# A nanobody against HisH, one variant at a time

The target was imidazole glycerol phosphate synthase subunit HisH from an Actinomycetes bacterium.

Target sequence: MVKLIEIIDLEVCNVVSISNMFENLGFETRIVKSPGDLANGKKLILPGVGTFEPASRKLFELGWGDYLRSNKEDFELMGICIGMHLLGHGSDEGSGMGLGFIDATAKLIETKSASVPHVGWEELEIVKSNRTLDSSVFNKFYFSHSYYMSCDDKTDIDAVFHYGGDKFPAVISKGNIIGVQFHPEKSHRYGARLLESFASFNV

Starting nanobody, numbered sequentially along the chain: QVQLQESGGGLVQAGGSLRLSCVASGRLSDSHQMVWFRQAPGKERKFVAAIFDKYTSYAESVKGRFTISRDNAKNTVHLQMNSLKPEDTAVYYCHSYNYSDGQHYWGKGTQVTVSS

Computed backbone of the complex, before any changes:
Amino acid sequence: MVKLIEIIDLEVCNVVSISNMFENLGFETRIVKSPGDLANGKKLILPGVGTFEPASRKLFELGWGDYLRSNKEDFELMGICIGMHLLGHGSDEGSGMGLGFIDATAKLIETKSASVPHVGWEELEIVKSNRTLDSSVFNKFYFSHSYYMSCDDKTDIDAVFHYGGDKFPAVISKGNIIGVQFHPEKSHRYGARLLESFASFNV
Amino acid sequence: QVQLQESGGGLVQAGGSLRLSCVASGRLSDSHQMVWFRQAPGKERKFVAAIFDKYTSYAESVKGRFTISRDNAKNTVHLQMNSLKPEDTAVYYCHSYNYSDGQHYWGKGTQVTVSS
């Protein structure tokens, strides 16, 4: 049984930290720049940092847009931070099309009582069962972002965080697609547990 | 500078159709992303449909009913809206982004009202 995790490199962020965390957990990883580089394409990570536009541009230029849309039922996919935003339609941050897997658009955090960007550790409030997220343990993760996913269908939201007196999506999902706003690769043992749970499902 | 003007809105009965147009004063090309948003009174602005190069995307609530298309020769983007429902009632806005220069442009909106 091969536990292979394939990490999509959009050339907009350093993917090594994510690869290292999976390997420290005992999973084999491949960093892939285009669909042609995939070994089995069953467990995919879509990471991203910075801004939405460059990530969106690379997603479509490198052929991932066509591949992921055409083969949606054939893989488990986790989008991390900007990669979470790519699961939706787009972002108010700027231009760029998402994959359209989740009916959501990224919007600027507007809160009366707290700073933007949101940077720091937050405990999650789990609002719907998710096989990647264990509700019986402490769930605290590192966030660094200015935009959040505004979901049109609230049943797509699995967990929220509280910030500035408001609630914002932390984890969203639909079918085999999951998005996380936080950075599991920077969230120590809490992030490792989440990534291990994602990696342990078979497609 | 690109200016965008929406047209084609109006009053229509549920089940009917409308075709919205967004005409740009400047040249549109395949490097431009064009997006339709809508906003009902007292609600947040919501994504409807987008077109960039050969790629299109639709909000779940409009898939199969709405079709976005572009005619670069006429500097126009269209939104064909079929099987309209009262919940489609909103002001519809056209938005343009050009990847080559990073500029964003918004139209002033056109009202669509769907009676039950």

All structures and binding outcomes here were predicted by computer rather than measured.

## 1. Position 55

With lysine in place of the binder's Tyr55, computed binding went down sharply. This CDR2 tyrosine had rested against target Phe60 and Asp66 and hydrogen-bonded to Asp66. Lysine could in principle pair with that aspartate, but it lacks a ring, and the variant could not be placed reliably.

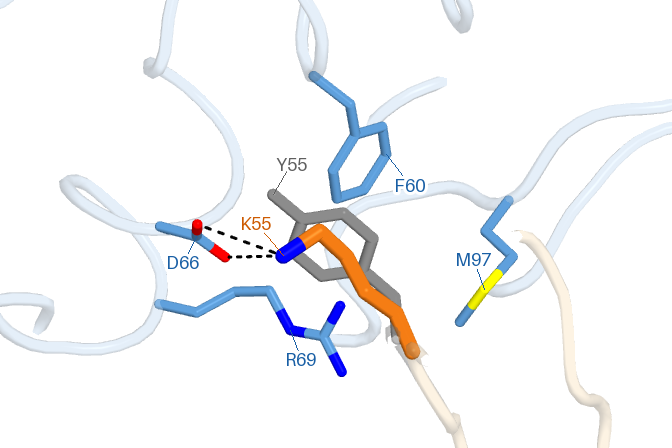
Lysine in place of Tyr55 near target Phe60 and Asp66, with the old side chain gray, the new one orange and target residues blue. Here and below, any dashes link polar atoms that lie close in one sampled model; the discussion ignores those that don't recur across predictions.

## 2. Positions 33 and 56

Glutamate in place of Gln33 (CDR1), with isoleucine in place of Thr56 (CDR2), made the modelled interaction far weaker. The pose became uncertain. Gln33 had hydrogen-bonded to the backbone of target Gly96, and Thr56 had used its own backbone to reach target Arg69. Glutamate lacks glutamine's hydrogen-bond donor, a possible cause, though neither change was tested alone.

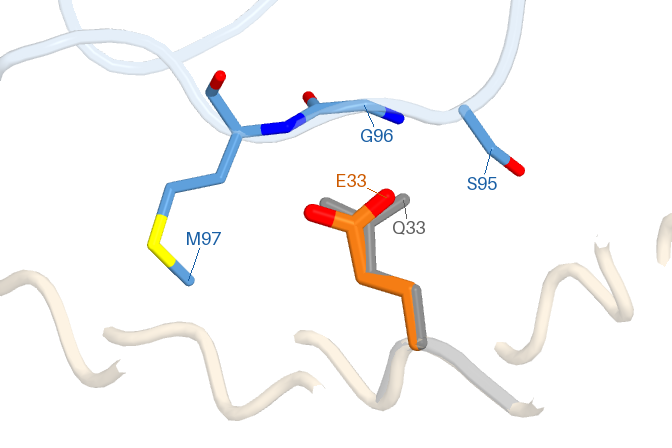
Glutamate in place of Gln33 near target Gly96, overlaid on the parent's pose.

## 3. Position 55

Alanine in place of Tyr55 was predicted to be very harmful. No dependable pose emerged. A methyl group probably cannot reach target Phe60, and it offers Asp66 no hydrogen bond.

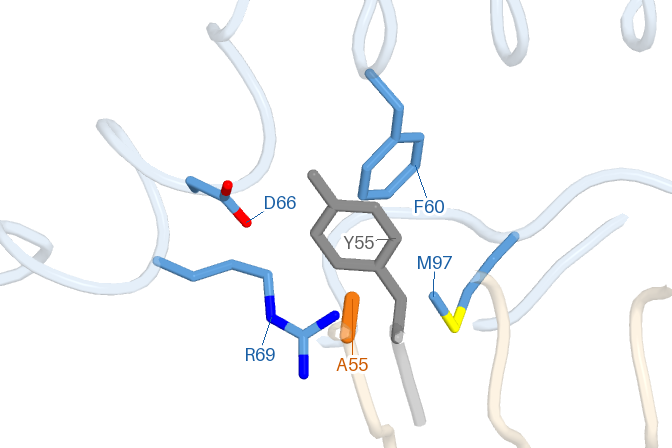
Alanine in place of Tyr55, with target Phe60 and Asp66.

## 4. Position 55

Glycine in place of Tyr55 sent computed binding far down. The binder's placement was again unresolved. Glycine removes the whole side chain that met target Phe60 and Asp66, and may also loosen CDR2.

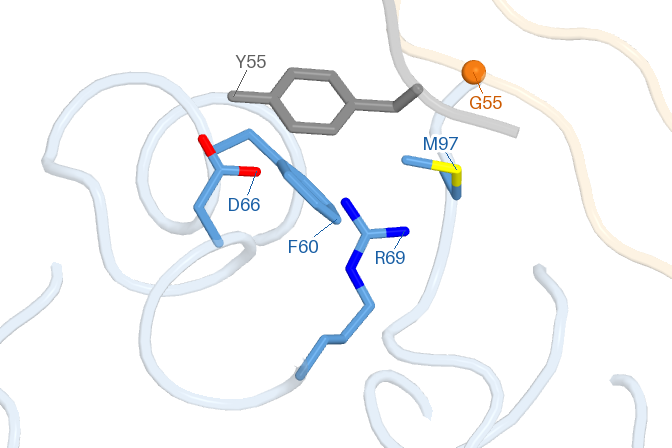
Glycine in place of Tyr55, with target Phe60 and Asp66.

## 5. Positions 55 and 97

The variant with asparagine in place of Tyr55 and histidine in place of Tyr97 was predicted to bind more weakly. In CDR3, Tyr97 had hydrogen-bonded to target Glu53 and lain against Glu53 and Ser95. Both replacements are polar but shorter than tyrosine; without a trustworthy pose, their separate effects remained unclear.

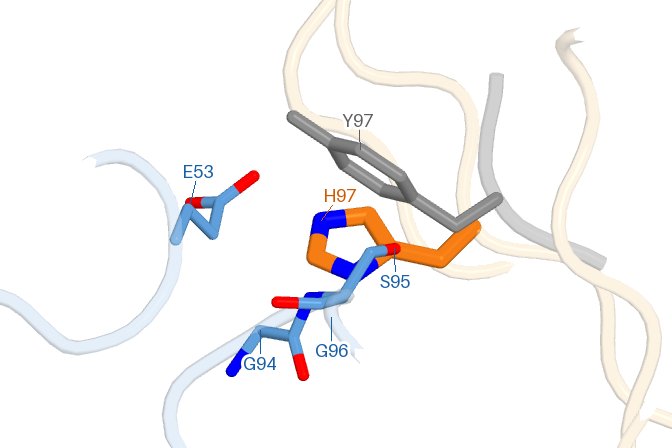
Histidine in place of Tyr97 near target Glu53 and Ser95, overlaid on the parent's pose.

## 6. Positions 33 and 104

Computed binding fell steeply with glutamate in place of Gln33 and aspartate in place of His104. No convincing complex formed. His104, in CDR3, had only grazed target Gly94 and Ser95. Both variants carrying Glu33 fared badly, casting suspicion on it without isolating it.

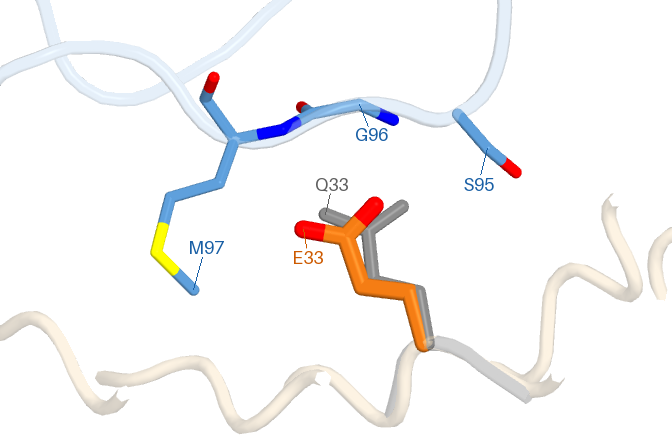
Glutamate in place of Gln33 near target Ser95 and Gly96, overlaid on the parent's pose.

## 7. Position 56

Methionine in place of Thr56 was predicted to be harmless but no real gain, and was not kept. The hydrogen bond to target Arg69 survived, as expected for one made by the binder's backbone.

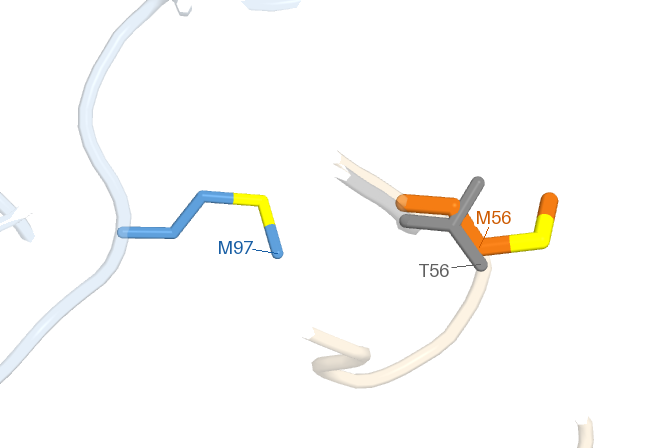
Methionine in place of Thr56, with target Met97.

## 8. Position 58

The modelled interaction got weaker with proline in place of Tyr58. This CDR2 tyrosine had only brushed target His89, so lost contact hardly explained the result. Proline restricts the backbone and may have distorted this stretch, though the pose was too uncertain to tell.

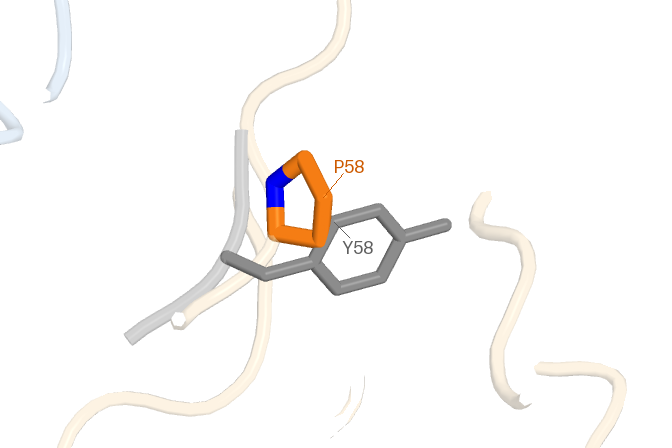
Proline in place of Tyr58, with no target residue close enough to draw.

## 9. Positions 50 and 57

Glycine in place of both Ala50 and Ser57 lowered computed binding. In CDR2, Ala50 had made marginal contact with target Met97, while Ser57 had hydrogen-bonded to target His89. Losing that hydroxyl or making the loop more flexible could explain the poorly defined pose.

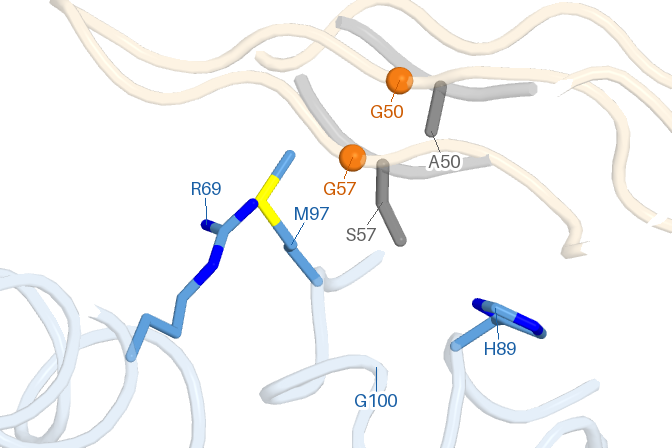
Glycine in place of Ala50 and Ser57, with target His89 and Met97.

## 10. Positions 55 and 57

With arginine in place of both Tyr55 and Ser57, the nanobody was predicted to bind much more weakly. It found no settled position. Long, positive side chains near target Arg69 might crowd or repel it, but losing Tyr55 had already proved costly by itself.

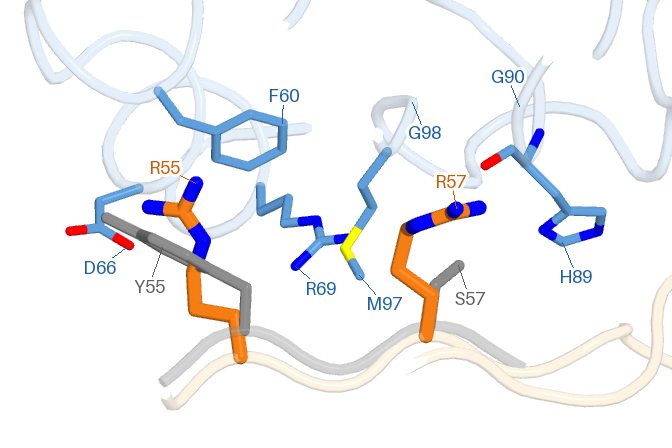
Arginine in place of Tyr55 and Ser57 near target Asp66, Arg69 and His89, overlaid on the parent's pose.

## 11. Position 51

Leucine in place of Ile51 left computed binding essentially unchanged. Both hydrophobic residues only skimmed target Met97 from CDR2. The starting design remained the parent sequence.

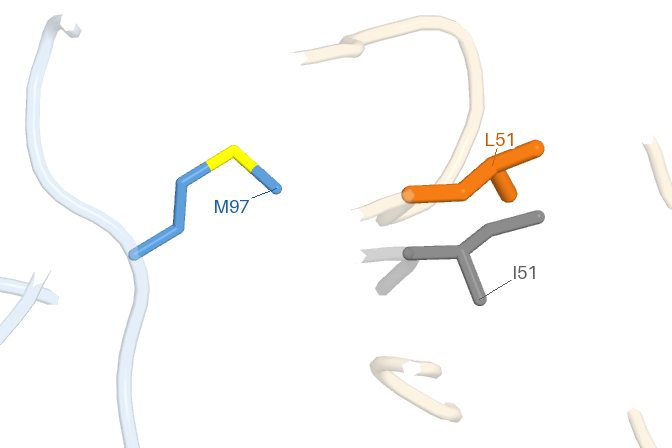
Leucine in place of Ile51, with target Met97.

## 12. Position 99

Glutamate in place of Tyr99 made the modelled interaction much stronger. This CDR3 tyrosine had leaned on target Gly96; glutamate instead sat against target Ser95 and hydrogen-bonded to its side chain and backbone. A carboxylate plausibly suited these exposed polar groups better than a ring.

Contacts shifted elsewhere too. Binder Lys46, Phe52 and Tyr97 gained contact with target Asp152, Gly96 and Gly94, respectively, while binder Glu44 lost its salt bridge to target Lys107. This variant became the parent sequence.

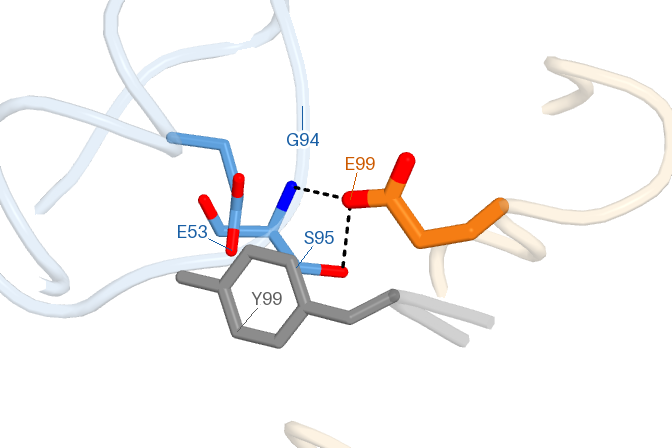
Glutamate in place of Tyr99 near target Glu53 and Ser95, with the old binder overlaid on the new pose.

## 13. Position 57

Asparagine in place of Ser57 raised computed binding. Serine had hydrogen-bonded to target His89 and touched Met97. Asparagine lay against both, and hydrogen-bonded to target Arg69 and the backbone of His89 and Gly98. Its amide can donate and accept at once, which probably suited this polar niche. Although the recent Lys46 and Phe52 contacts disappeared, Asn57 joined Glu99 in the parent sequence.

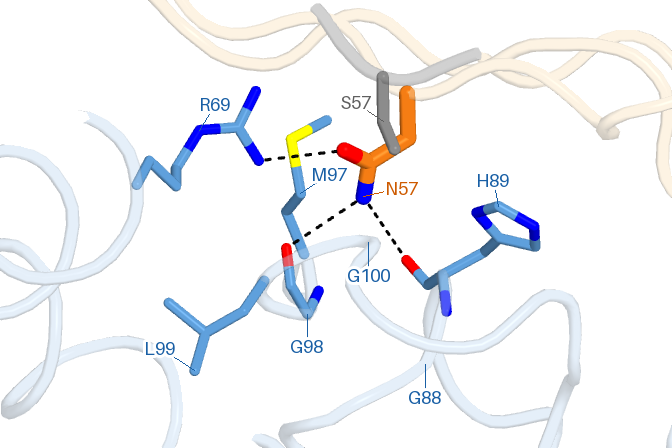
Asparagine in place of Ser57, with target Arg69, His89 and Gly98.

## 14. Position 57

Isoleucine in place of Asn57 lowered computed binding greatly. It nestled against target His89, Met97 and Gly100 but made none of the hydrogen bonds. Filling the space was apparently not enough when the surrounding polar groups lacked partners.

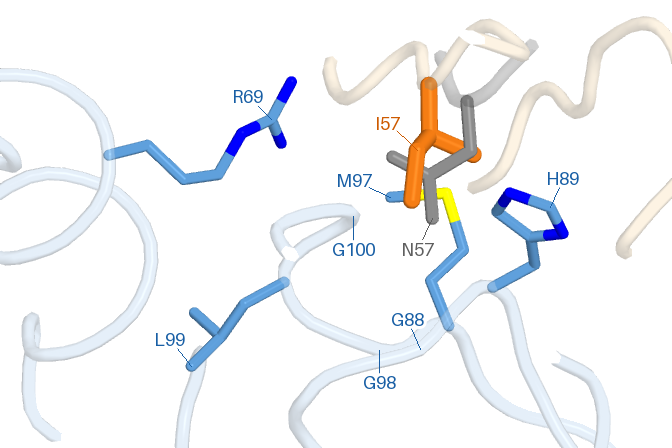
Isoleucine in place of Asn57, with target His89, Met97 and Gly100.

## 15. Positions 52 and 97

Tryptophan in place of Phe52, together with isoleucine in place of Tyr97, was predicted to be helpful. In CDR2, the larger ring kept target Met97 and also reached Phe60, both hydrophobic partners. Ile97 retained tyrosine's contact with target Gly94 and Ser95 and added Asp92, while binder Glu99 lost a hydrogen bond to Ser95. Broader packing may explain the gain, but neither change could be credited alone. Both entered the parent sequence.

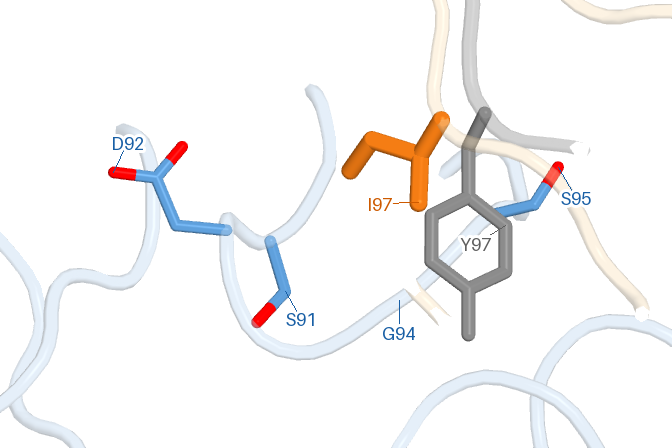
Isoleucine in place of Tyr97, with target Asp92, Gly94 and Ser95.

## 16. Positions 55 and 99

Serine in place of Tyr55 and histidine in place of Glu99 weakened the modelled interaction severely. The pose was unreliable. In the parent sequence, Tyr55 had touched target Met97 as well as Phe60 and Asp66, and Glu99 had formed a salt bridge with target Arg57 despite lying near the like-charged Glu53. Either loss could have mattered.

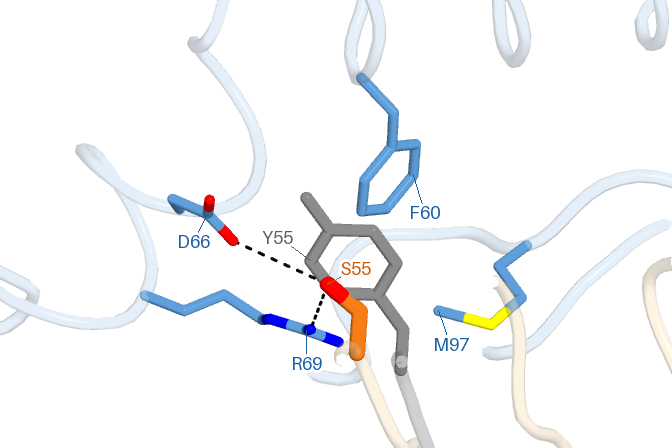
Serine in place of Tyr55, with target Phe60, Asp66 and Met97.

## 17. Position 104

With arginine in place of His104, computed binding went down. Histidine by now lay against target Asp92 and hydrogen-bonded to its backbone. Arginine did the same, without forming a salt bridge, and binder Glu60 gained contact with target Asp103. The contacts did not explain the decline.

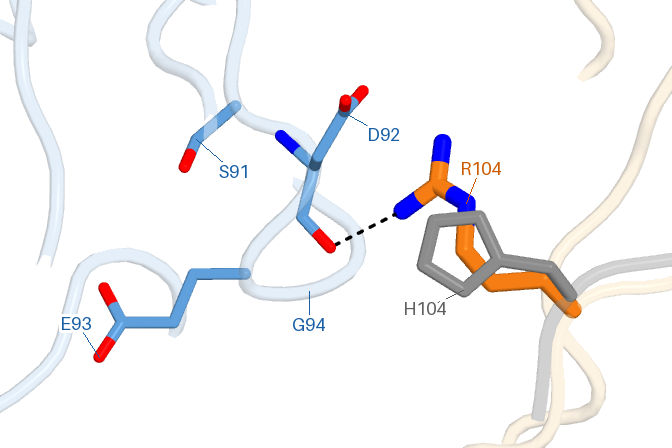
Arginine in place of His104, with target Asp92 and Glu93.

## 18. Position 97

Serine in place of Ile97 was predicted to be harmful. It gained a hydrogen bond to target Ser95 but gave up Asp92 and Gly94, and binder His104 slipped from Asp92 to Gly94. Isoleucine's bulk probably both covered this loop and helped position His104.

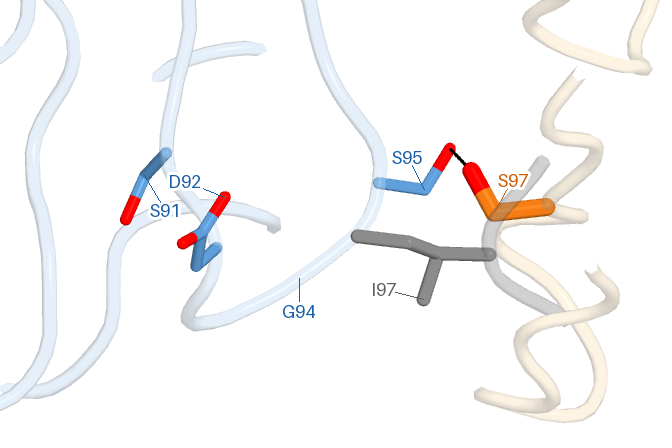
Serine in place of Ile97, with target Asp92, Gly94 and Ser95.

## The resulting design

Variant 15 was the best overall, carrying Trp52, Asn57, Ile97 and Glu99. It had a confidently modelled interface and was predicted to bind far more tightly than the starting nanobody.

Final sequence: QVQLQESGGGLVQAGGSLRLSCVASGRLSDSHQMVWFRQAPGKERKFVAAIWDKYTNYAESVKGRFTISRDNAKNTVHLQMNSLKPEDTAVYYCHSINESDGQHYWGKGTQVTVSS

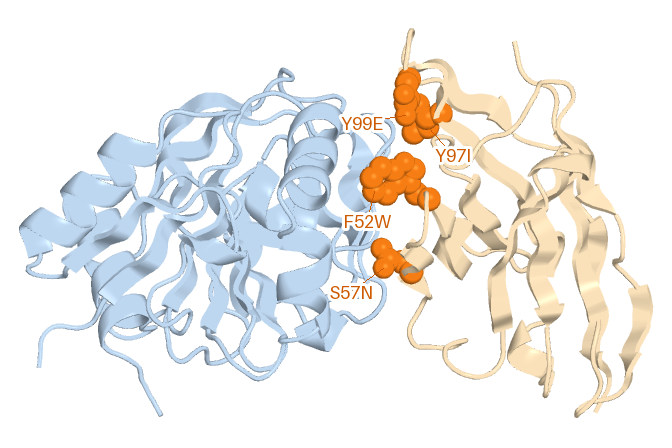
The final complex, with the target pale blue, the binder pale orange and side chains differing from the start as orange spheres.

## What this target wants from a binder

The predictions favored a CDR2 combining aromatic packing with well-placed hydrogen bonds. Binder Tyr55 covered target Phe60 and Met97 and bonded to Asp66, and every variant replacing it lost ground. Trp52 shared that hydrophobic patch, and Lys54 paired with Asp66, though it was never varied. Position 57 did best with an amide reaching target Arg69 and nearby backbone. Positions 51 and 56 tolerated leucine and methionine.

Along the target loop from Asp92 to Gly96, the models favored binder Gln33, a bulky hydrophobic residue at 97 and histidine at 104. They preferred glutamate to tyrosine at 99, where it ended up beside target Arg57.

The predictions argued against small or positively charged residues at binder position 55, isoleucine at 57, proline at 58, serine at 97 and arginine at 104. Glutamate at 33 and glycine at 50 or 57 were also suspect, but were tried only in combination with other changes.